The target was the bacterial sulfur reduction protein DsrE.

Target sequence: MAKKKILSVLSHTEYGNLEDSDIGLFASAFAPVAGSQVTILLAGDAVNYGVRGQEGTGIEIAGGKVQPGFLIETDIRSVQQANIPVYAFTEDLAERGIEASELVEGIETISRKEYGRFVDRFDTVWNW

Starting nanobody (numbered sequentially, like the target, rather than by an antibody scheme): EVQLVESGGGLVQAGGSLRLSCVASGIISNMVLTAWYRQPPGNERDWVATIFGRRQFWADSVKGRFTVSRDNAKNTLYLQMNSLEPEDTATYYCWDQKNQIWGQGTLVTVSS

Computed backbone of the complex, before any changes:
């Protein structure tokens, strides 16, 4: 049976509360039936998931939660270790003042102008 | 070259417990995203539980009864099954996302 190719587009951030997992990120890792191939595309505010070196001294929170940004980098690296490629929109990074050099190594960028051609590589697109 | 081998299956009475192991062999780095699935007799293979990095997820049917864990030093994924019910009877498989491979399965039979 041919492997299903899934593009999972994350457009929102929910890492403000460590008790809540980012459902889109984890669904991207798992909601595909085993044997599917997943690629993650960071869009909108979710491009912040890809930024490395976010301050680790922000462990303070009401209720004792860990700083979401530092935790997000760890999750992105885990995704890459599982052979799940991660992309980010160039324009969305630029709109937020994020340079490609600030991203976790291995995250690729694509232009929104290329999205139609990019999405054609996949059998299914999930939006989160 | 990478293989997954499940073990620990067997016959157990309802209400009992069993621990399954899934050992990765060959040249494998880390089991970062691995999962347990099960196939009841005559049925489709169903998702049971997953480890992703340090996070864990369970299907509703096993939540609270099954625990999944990983020993990175041994490249082993575990499934601890408690309060077993006859409906848990199935062949249990582990799966690794990085290498996109299945194990051969281990049979669990839960008798009334």
């Amino acid at each position: 049976m041919a492997k299903k190719k899934i593009l999972s587009v994350l457009s929102h951030t929910e890492y403000g509360n460590l008790e809540d997992s980012d459902i889109g990120l984890f669904a991207s890792a798992f909601a595909p039936v085993a044997g599917s191939q997943v690629t993650i595309l960071l869009a909108g505010d979710a491009v912040n998931y890809g930024v490395r070196g976010q301050e680790g001294t922000g462990i303070e929170i009401a209720g004792g939660k860990v700083q979401p940004g530092f935790l997000i980098e760890t999750d992105i690296r885990s995704v890459q270790q599982a052979n799940i490629p991660v992309y980010a929109f160039t324009e969305d990074l630029a709109e937020r003042g994020i340079e490609a050099s600030e991203l976790v190594e291995g995250i690729e960028t694509i232009s929104r102008k290329e999205y139609g051609r990019f999405v054609d590589r996949f059998d299914t697109v999930w939006n989160w | 070259e990478v293989q997954l081998v499940e073990s620990g299956g067997g016959l157990v009475q309802a209400g009992g417990s069993l621990r399954l192991s899934c050992v990765a062999s060959g040249i494998i780095s880390n089991m970062v995203l691995t999962a347990w699935y099960r196939q009841p007799p005559g049925n489709e293979r169903d998702w049971v539980a997953t480890i992703f990095g340090r996070r864990q997820f369970w299907a509703d049917s096993v939540k609270g009864r099954f625990t999944v864990s990983r020993d990175n030093a041994k490249n082993t994924l575990y499934l601890q099954m408690n309060s077993l019910e006859p409906e848990d009877t199935a062949t249990y498989y582990c799966w690794d996302q990085k290498n996109q491979i299945w194990g051969q399965g281990t049979l669990v039979t839960v008798s009334s």

All structures and binding outcomes described here were computed, and none came from experiment.

The first mutant carried L33Q in the binder's CDR1, where the leucine lay against target residues A29, F30 and A82. Predicted binding was weakened relative to the reference, the best design so far, which at this stage was the starting nanobody. No reliable pose was obtained. A polar amide probably suited this nonpolar patch poorly, since it would shed water without finding a hydrogen-bonding partner.

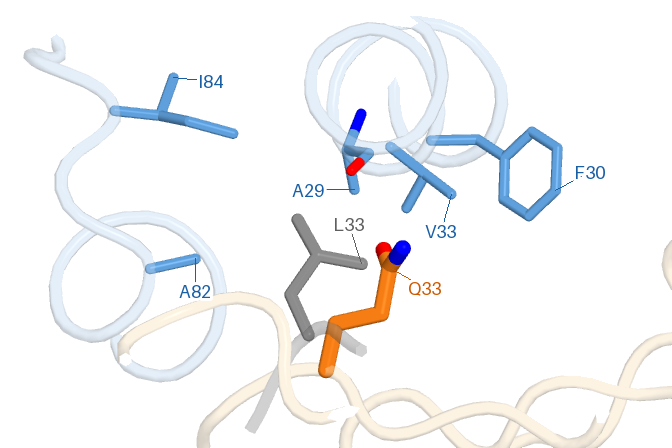
Binder replacement L33Q near target A29, F30 and A82, with the old side chain in gray, the new one in orange and target residues in blue. Here and below, any dashes link polar atoms that lie close in one sampled model; the text follows the consensus of the predictions, so the two can differ.

F52Y added a hydroxyl to a CDR2 ring that rested on target F26, A29, S78 and V79. When this replacement was modeled, the complex was destabilized, and the binder could not be placed with confidence. The largely hydrophobic site may have offered neither room nor a partner for the hydroxyl.

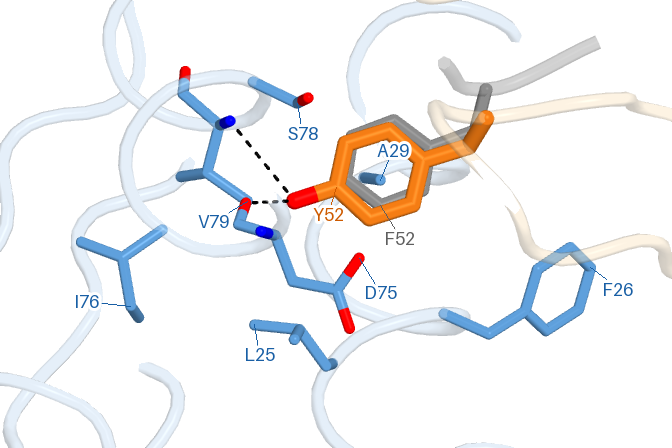
Binder replacement F52Y with target F26, A29, S78 and V79.

Q100W replaced a CDR3 glutamine that lay against target K3 and hydrogen-bonded to it and to the backbone of target S36. With the tryptophan included, the binder was expected to underperform the reference. Its position on the target was uncertain. A rigid indole probably could not reproduce the bonds made by a flexible amide that both donates and accepts hydrogen bonds.

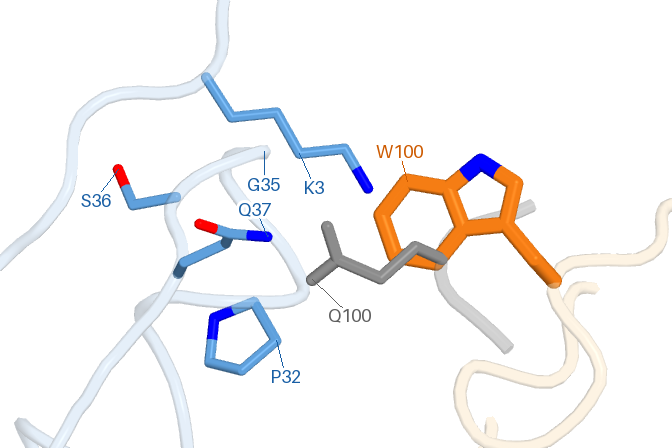
Binder replacement Q100W with target K3, G35 and S36.

T34A in CDR1 was combined with K98A in CDR3. The binder's T34 had no stable contact with the target, while its K98 touched target A82 and N83 and made a backbone hydrogen bond to N83. The pair strengthened predicted binding, and this mutant became the reference. Binder A34 made no stable contact either, and A98 retained the contact with A82 and the backbone bond. The long, charged side chain thus appeared dispensable, although the gain could not be assigned to either replacement alone.

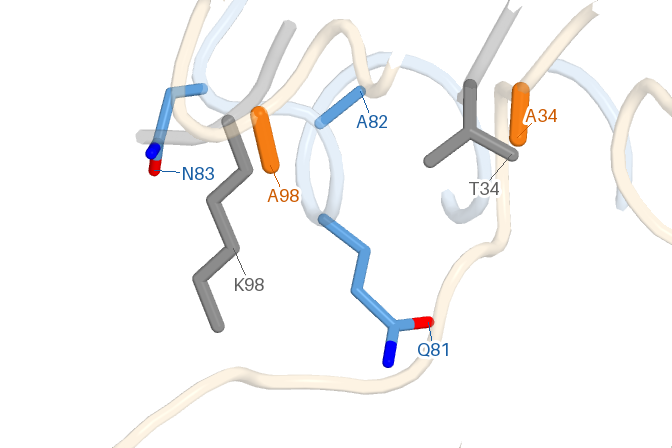
Binder replacements T34A and K98A, with target Q81, A82 and N83.

Q97F altered a CDR3 glutamine that, in the new reference, contacted target A82 and I84. The computed binding was greatly weakened, and no dependable pose emerged. Although those target residues are nonpolar, a rigid phenyl ring may have fitted the available space less well than a slender, flexible glutamine.

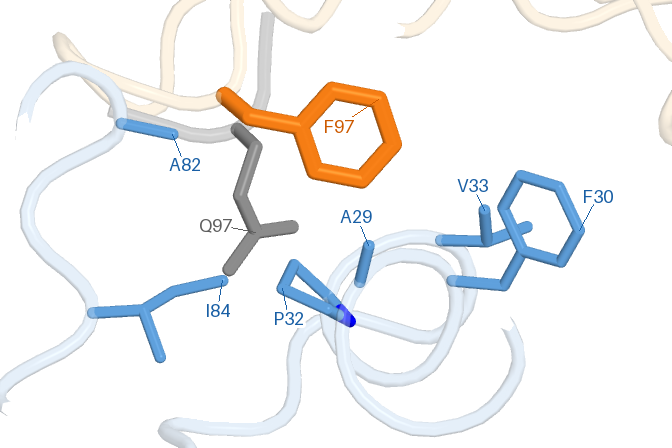
Binder replacement Q97F with target P32, A82 and I84.

Another mutant paired L33N with Q97Y. In the reference, binder L33 contacted target A29 and A82, and binder Q97 contacted target A82 and I84. Modeling the two together destabilized the complex. N33 hydrogen-bonded to the backbone of target S78, while Y97 spread over target A29, F30, V33 and A82. Binder F52 gained contact with target A82 and binder W95 with target P32, but binder V32 lost its hold on target S78, Q81 and A82. The new contacts apparently did not compensate for the loosened CDR1, though the contribution of each replacement was unresolved.

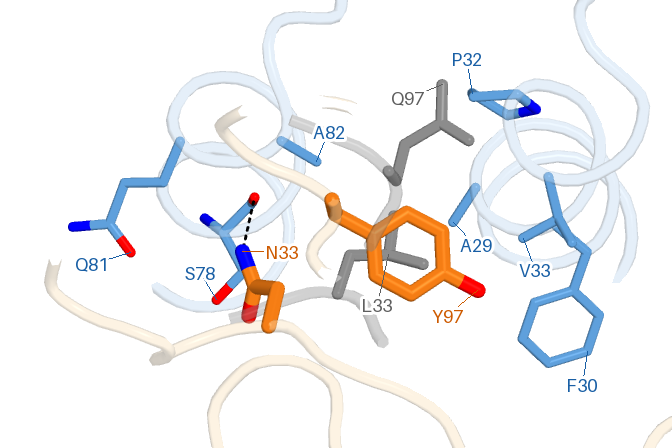
Binder replacements L33N and Q97Y with target A29, F30, V33, S78 and A82.

Q97F was next combined with N99S, also in CDR3. Binder Q97 lay against target A82 and I84, whereas N99 had no persistent target contact. A binder containing both was predicted to fall far short of the reference. It had no credible pose. Q97F alone had behaved similarly and could account for the loss, leaving the effect of the serine unknown.

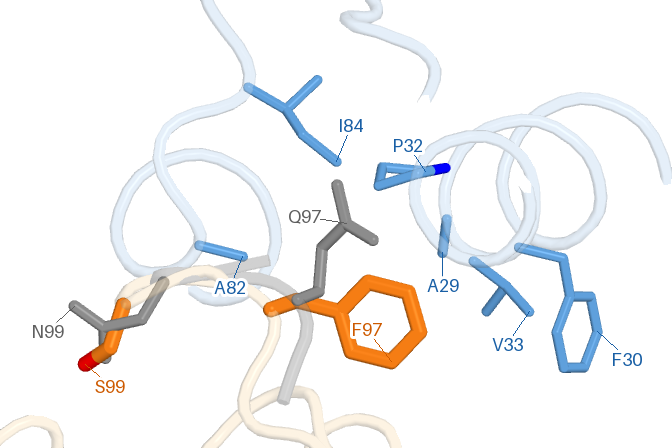
Binder replacements Q97F and N99S, with target P32, A82 and I84.

F52I and G53L changed adjacent CDR2 positions. The binder's phenylalanine covered target F26, A29, D75, S78 and V79, and its glycine only grazed target S78. Together the replacements sharply weakened predicted binding, and the binding mode could not be determined. Isoleucine may have covered less surface than the flat ring, or leucine may have crowded the target helix or restricted a backbone conformation that glycine allowed.

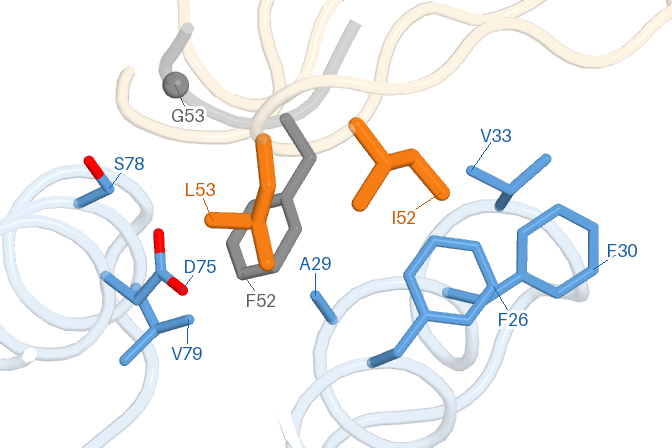
Binder replacements F52I and G53L with target F26, A29, D75, S78 and V79.

N30S shortened a CDR1 residue that made only marginal contact with target Q81. Predicted binding improved, and the replacement was carried forward with T34A and K98A. The serine likewise just brushed Q81, and the differences lay elsewhere. In the binder framework, Y37 gained a hydrogen bond to the backbone of target V33, and W47 settled against that valine. Binder R55 gained a bond to the backbone of target E19, while binder T50 lost target F30 and binder W102 lost target A34. The local contact did not explain the gain, which may have reflected a small adjustment in how the nanobody sat.

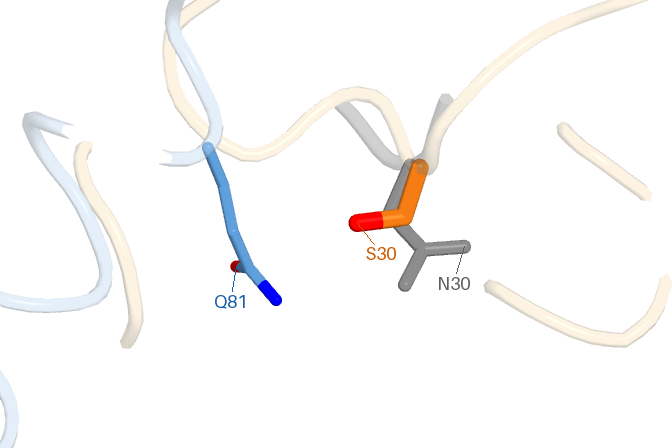
Binder replacement N30S beside target Q81.

V32N replaced a CDR1 valine that rested on target S78, Q81 and A82. In the model, the complex was strongly destabilized. The asparagine touched and hydrogen-bonded to S78, but no longer engaged Q81 or A82, and the pose shifted. Binder Y37 and W47 lost their interactions with target V33, and binder R55 lost its bond to target E19. The compact, nonpolar valine had probably helped to hold the binder in register, a role that the new hydrogen bond did not fill.

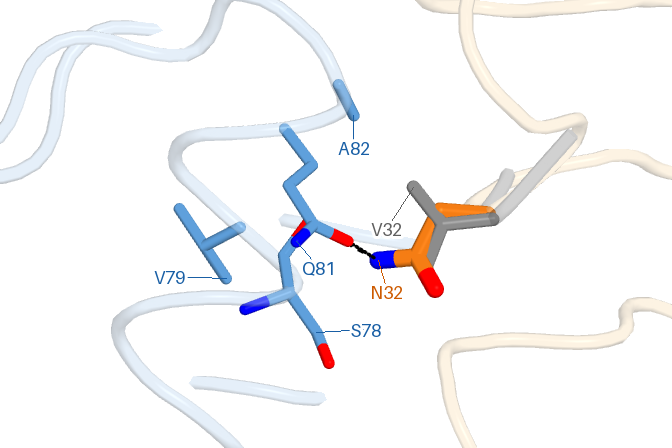
Binder replacement V32N with target S78, Q81 and A82.

R55Y changed a CDR2 arginine that contacted target S21, F26 and D75, formed a salt bridge with D75 and hydrogen-bonded to the backbone of target E19. With the tyrosine, the binder was expected to outbind the reference, and this mutant took its place. Y55 preserved the contacts with S21, F26 and D75 and hydrogen-bonded to D75. The neighboring binder residue R54 took over the salt bridge, while binder F52 lost contact with D75. The ring probably provided a firmer surface against F26 without leaving the target's carboxylate unpaired.

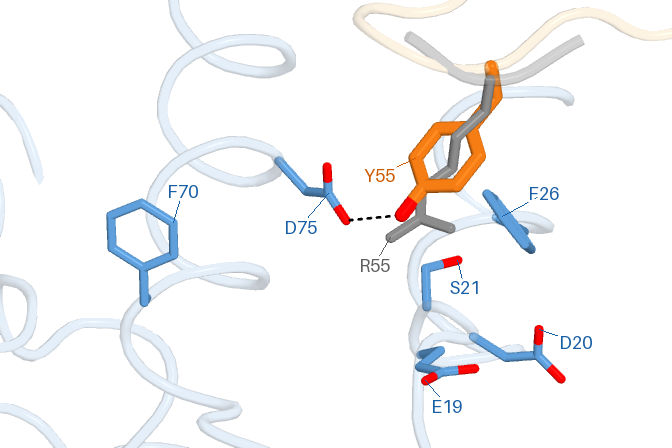
Binder replacement R55Y with target E19, S21, F26 and D75.

Y55T then exchanged that tyrosine, with its contacts to target S21, F26 and D75, for a smaller hydroxyl-bearing residue. The replacement greatly weakened computed binding. Threonine scarcely reached F26 and engaged neither S21 nor D75, although binder Y37 gained packing against target V33. A hydroxyl so close to the backbone was probably unable to span the gap.

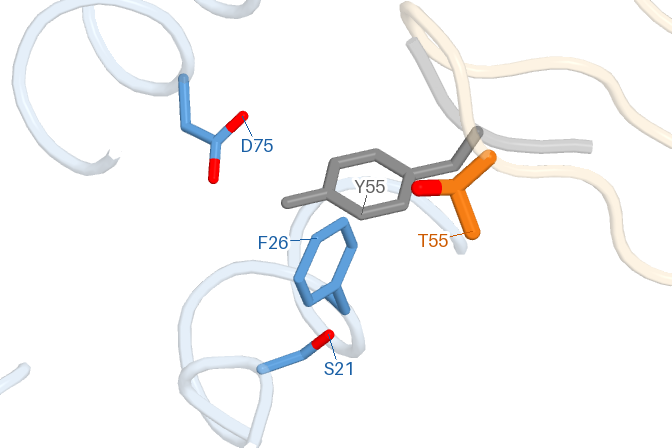
Binder replacement Y55T with target S21, F26 and D75.

A98L enlarged the CDR3 alanine that touched target A82 and made a backbone hydrogen bond to target N83. Predicted binding fell far below that of the reference. Leucine lay against N83, but the A82 contact and the backbone bond were lost, and binder L33 moved from target A29 to P32. Since both lysine and alanine had supported the bond, the branched bulk of leucine, rather than length alone, may have displaced the loop.

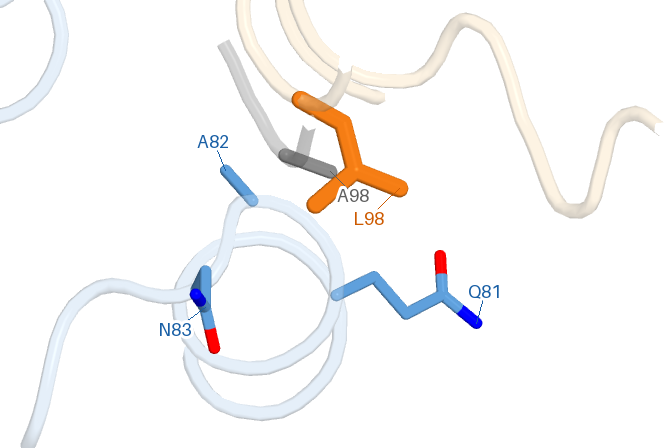
Binder replacement A98L with target Q81, A82 and N83.

Y55I was tested together with Q97F. Binder Y55 contacted target S21 and F26 and hydrogen-bonded to D75, while binder Q97 by now lay against target P32 and A82 and hydrogen-bonded to the A82 backbone. When the pair was modeled, the complex was severely destabilized, and no trustworthy pose was found. Neither new side chain could form hydrogen bonds, which offered a plausible explanation. Q97F had been damaging by itself in an earlier reference, so the cost of the isoleucine remained undetermined.

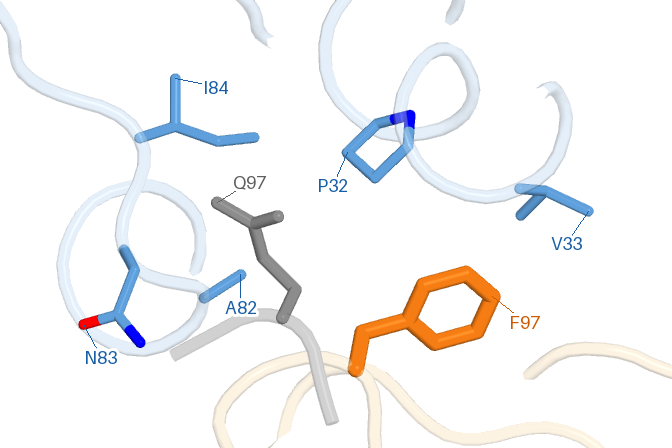
The Q97F replacement of this binder mutant, with target P32, A82 and I84.

A further mutant combined V32N with Q97F. Binder V32 rested on target S78, Q81 and A82, and binder Q97 contacted target P32 and A82, bonding to the backbone of the latter. With both included, the binder was expected to underperform the reference by a wide margin. Its placement was unresolved. Each replacement had been strongly unfavorable alone, and together they probably disturbed both loops around target A82.

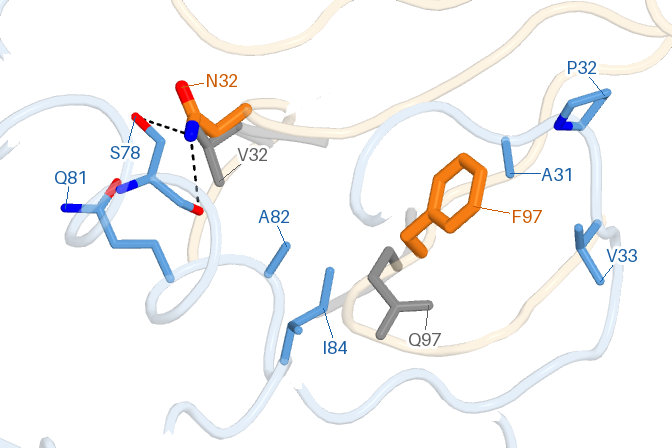
Binder replacements V32N and Q97F with target P32, S78, Q81 and A82.

Y55S removed the CDR2 ring that lay against target S21, F26 and D75 and presented its hydroxyl to D75. This replacement markedly weakened predicted binding. Serine retained only the F26 contact, and the pose moved. Binder Y37 and W47 lost their interactions with target V33, and binder W95 left target P32. Instead, Y37 and W95 met target A34, and binder Q100 bonded to the backbone of target S36, as in the starting design. The large side chain at position 55 therefore appeared to help orient the whole binder.

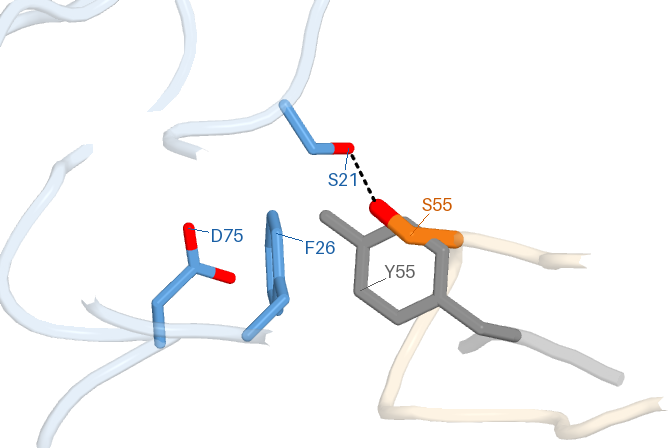
Binder replacement Y55S with target S21, F26 and D75.

Y55K placed a long, positively charged side chain where the tyrosine had contacted target S21 and F26 and hydrogen-bonded to D75. Predicted binding was weakened relative to the reference, though less than with threonine or serine. Lysine touched only F26 and did not pair with D75, and binder R54 lost its salt bridge to that aspartate. Binder F52 gained contact with target D75 and binder F57 with target F30. Length and charge were apparently insufficient without the broad, planar group that both tyrosine and arginine supplied.

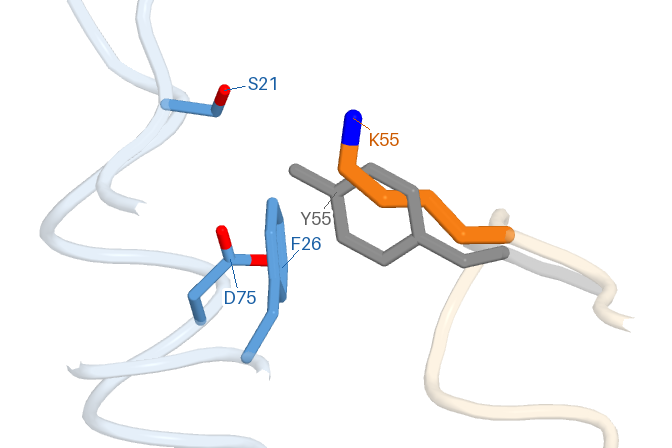
Binder replacement Y55K with target S21, F26 and D75.

The best design overall carried N30S, T34A, R55Y and K98A. It was predicted to bind far better than the starting nanobody, and its interface was modeled with moderate confidence.

Final sequence: EVQLVESGGGLVQAGGSLRLSCVASGIISSMVLAAWYRQPPGNERDWVATIFGRYQFWADSVKGRFTVSRDNAKNTLYLQMNSLEPEDTATYYCWDQANQIWGQGTLVTVSS

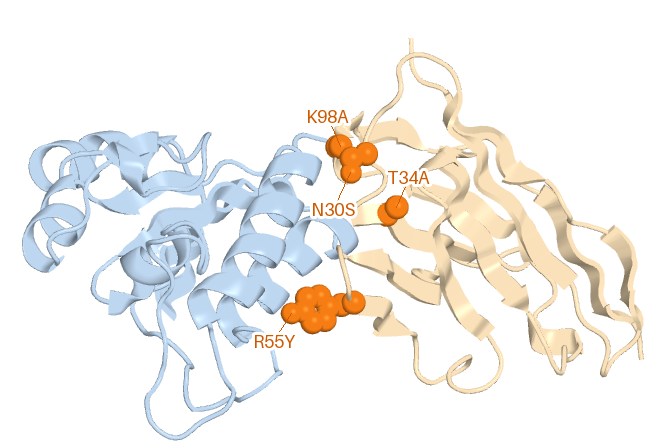
The whole final complex, with the target in pale blue, the binder in pale orange and side chains that differ from the start as orange spheres.

Overall, the predictions favored close-fitting nonpolar side chains against the target's helices. Binder V32 covered target S78, Q81 and A82, binder L33 covered target A29 and A82, and binder F52 covered target F26, A29, S78 and V79. Binder F57, W47 and W95 added aromatic contacts along target F26, F30, P32 and V33. Around this core, the favored arrangement placed tyrosine at binder position 55 to span target S21, F26 and D75, with binder R54 supplying the salt bridge to D75. Hydrogen bonds ran from binder Y37 to the backbone of target V33, from binder Q97 to the backbone of target A82, and from binder Q100 to target K3. Alanine at binder position 98 sufficed to preserve the backbone bond to target N83, and serine was preferred to asparagine at binder position 30, probably for indirect reasons.

The predictions disfavored polar amides at binder positions 32 and 33, an added hydroxyl at 52, short side chains or lysine at 55, leucine at 98, and the aromatic rings tried in place of the glutamines at 97 and 100.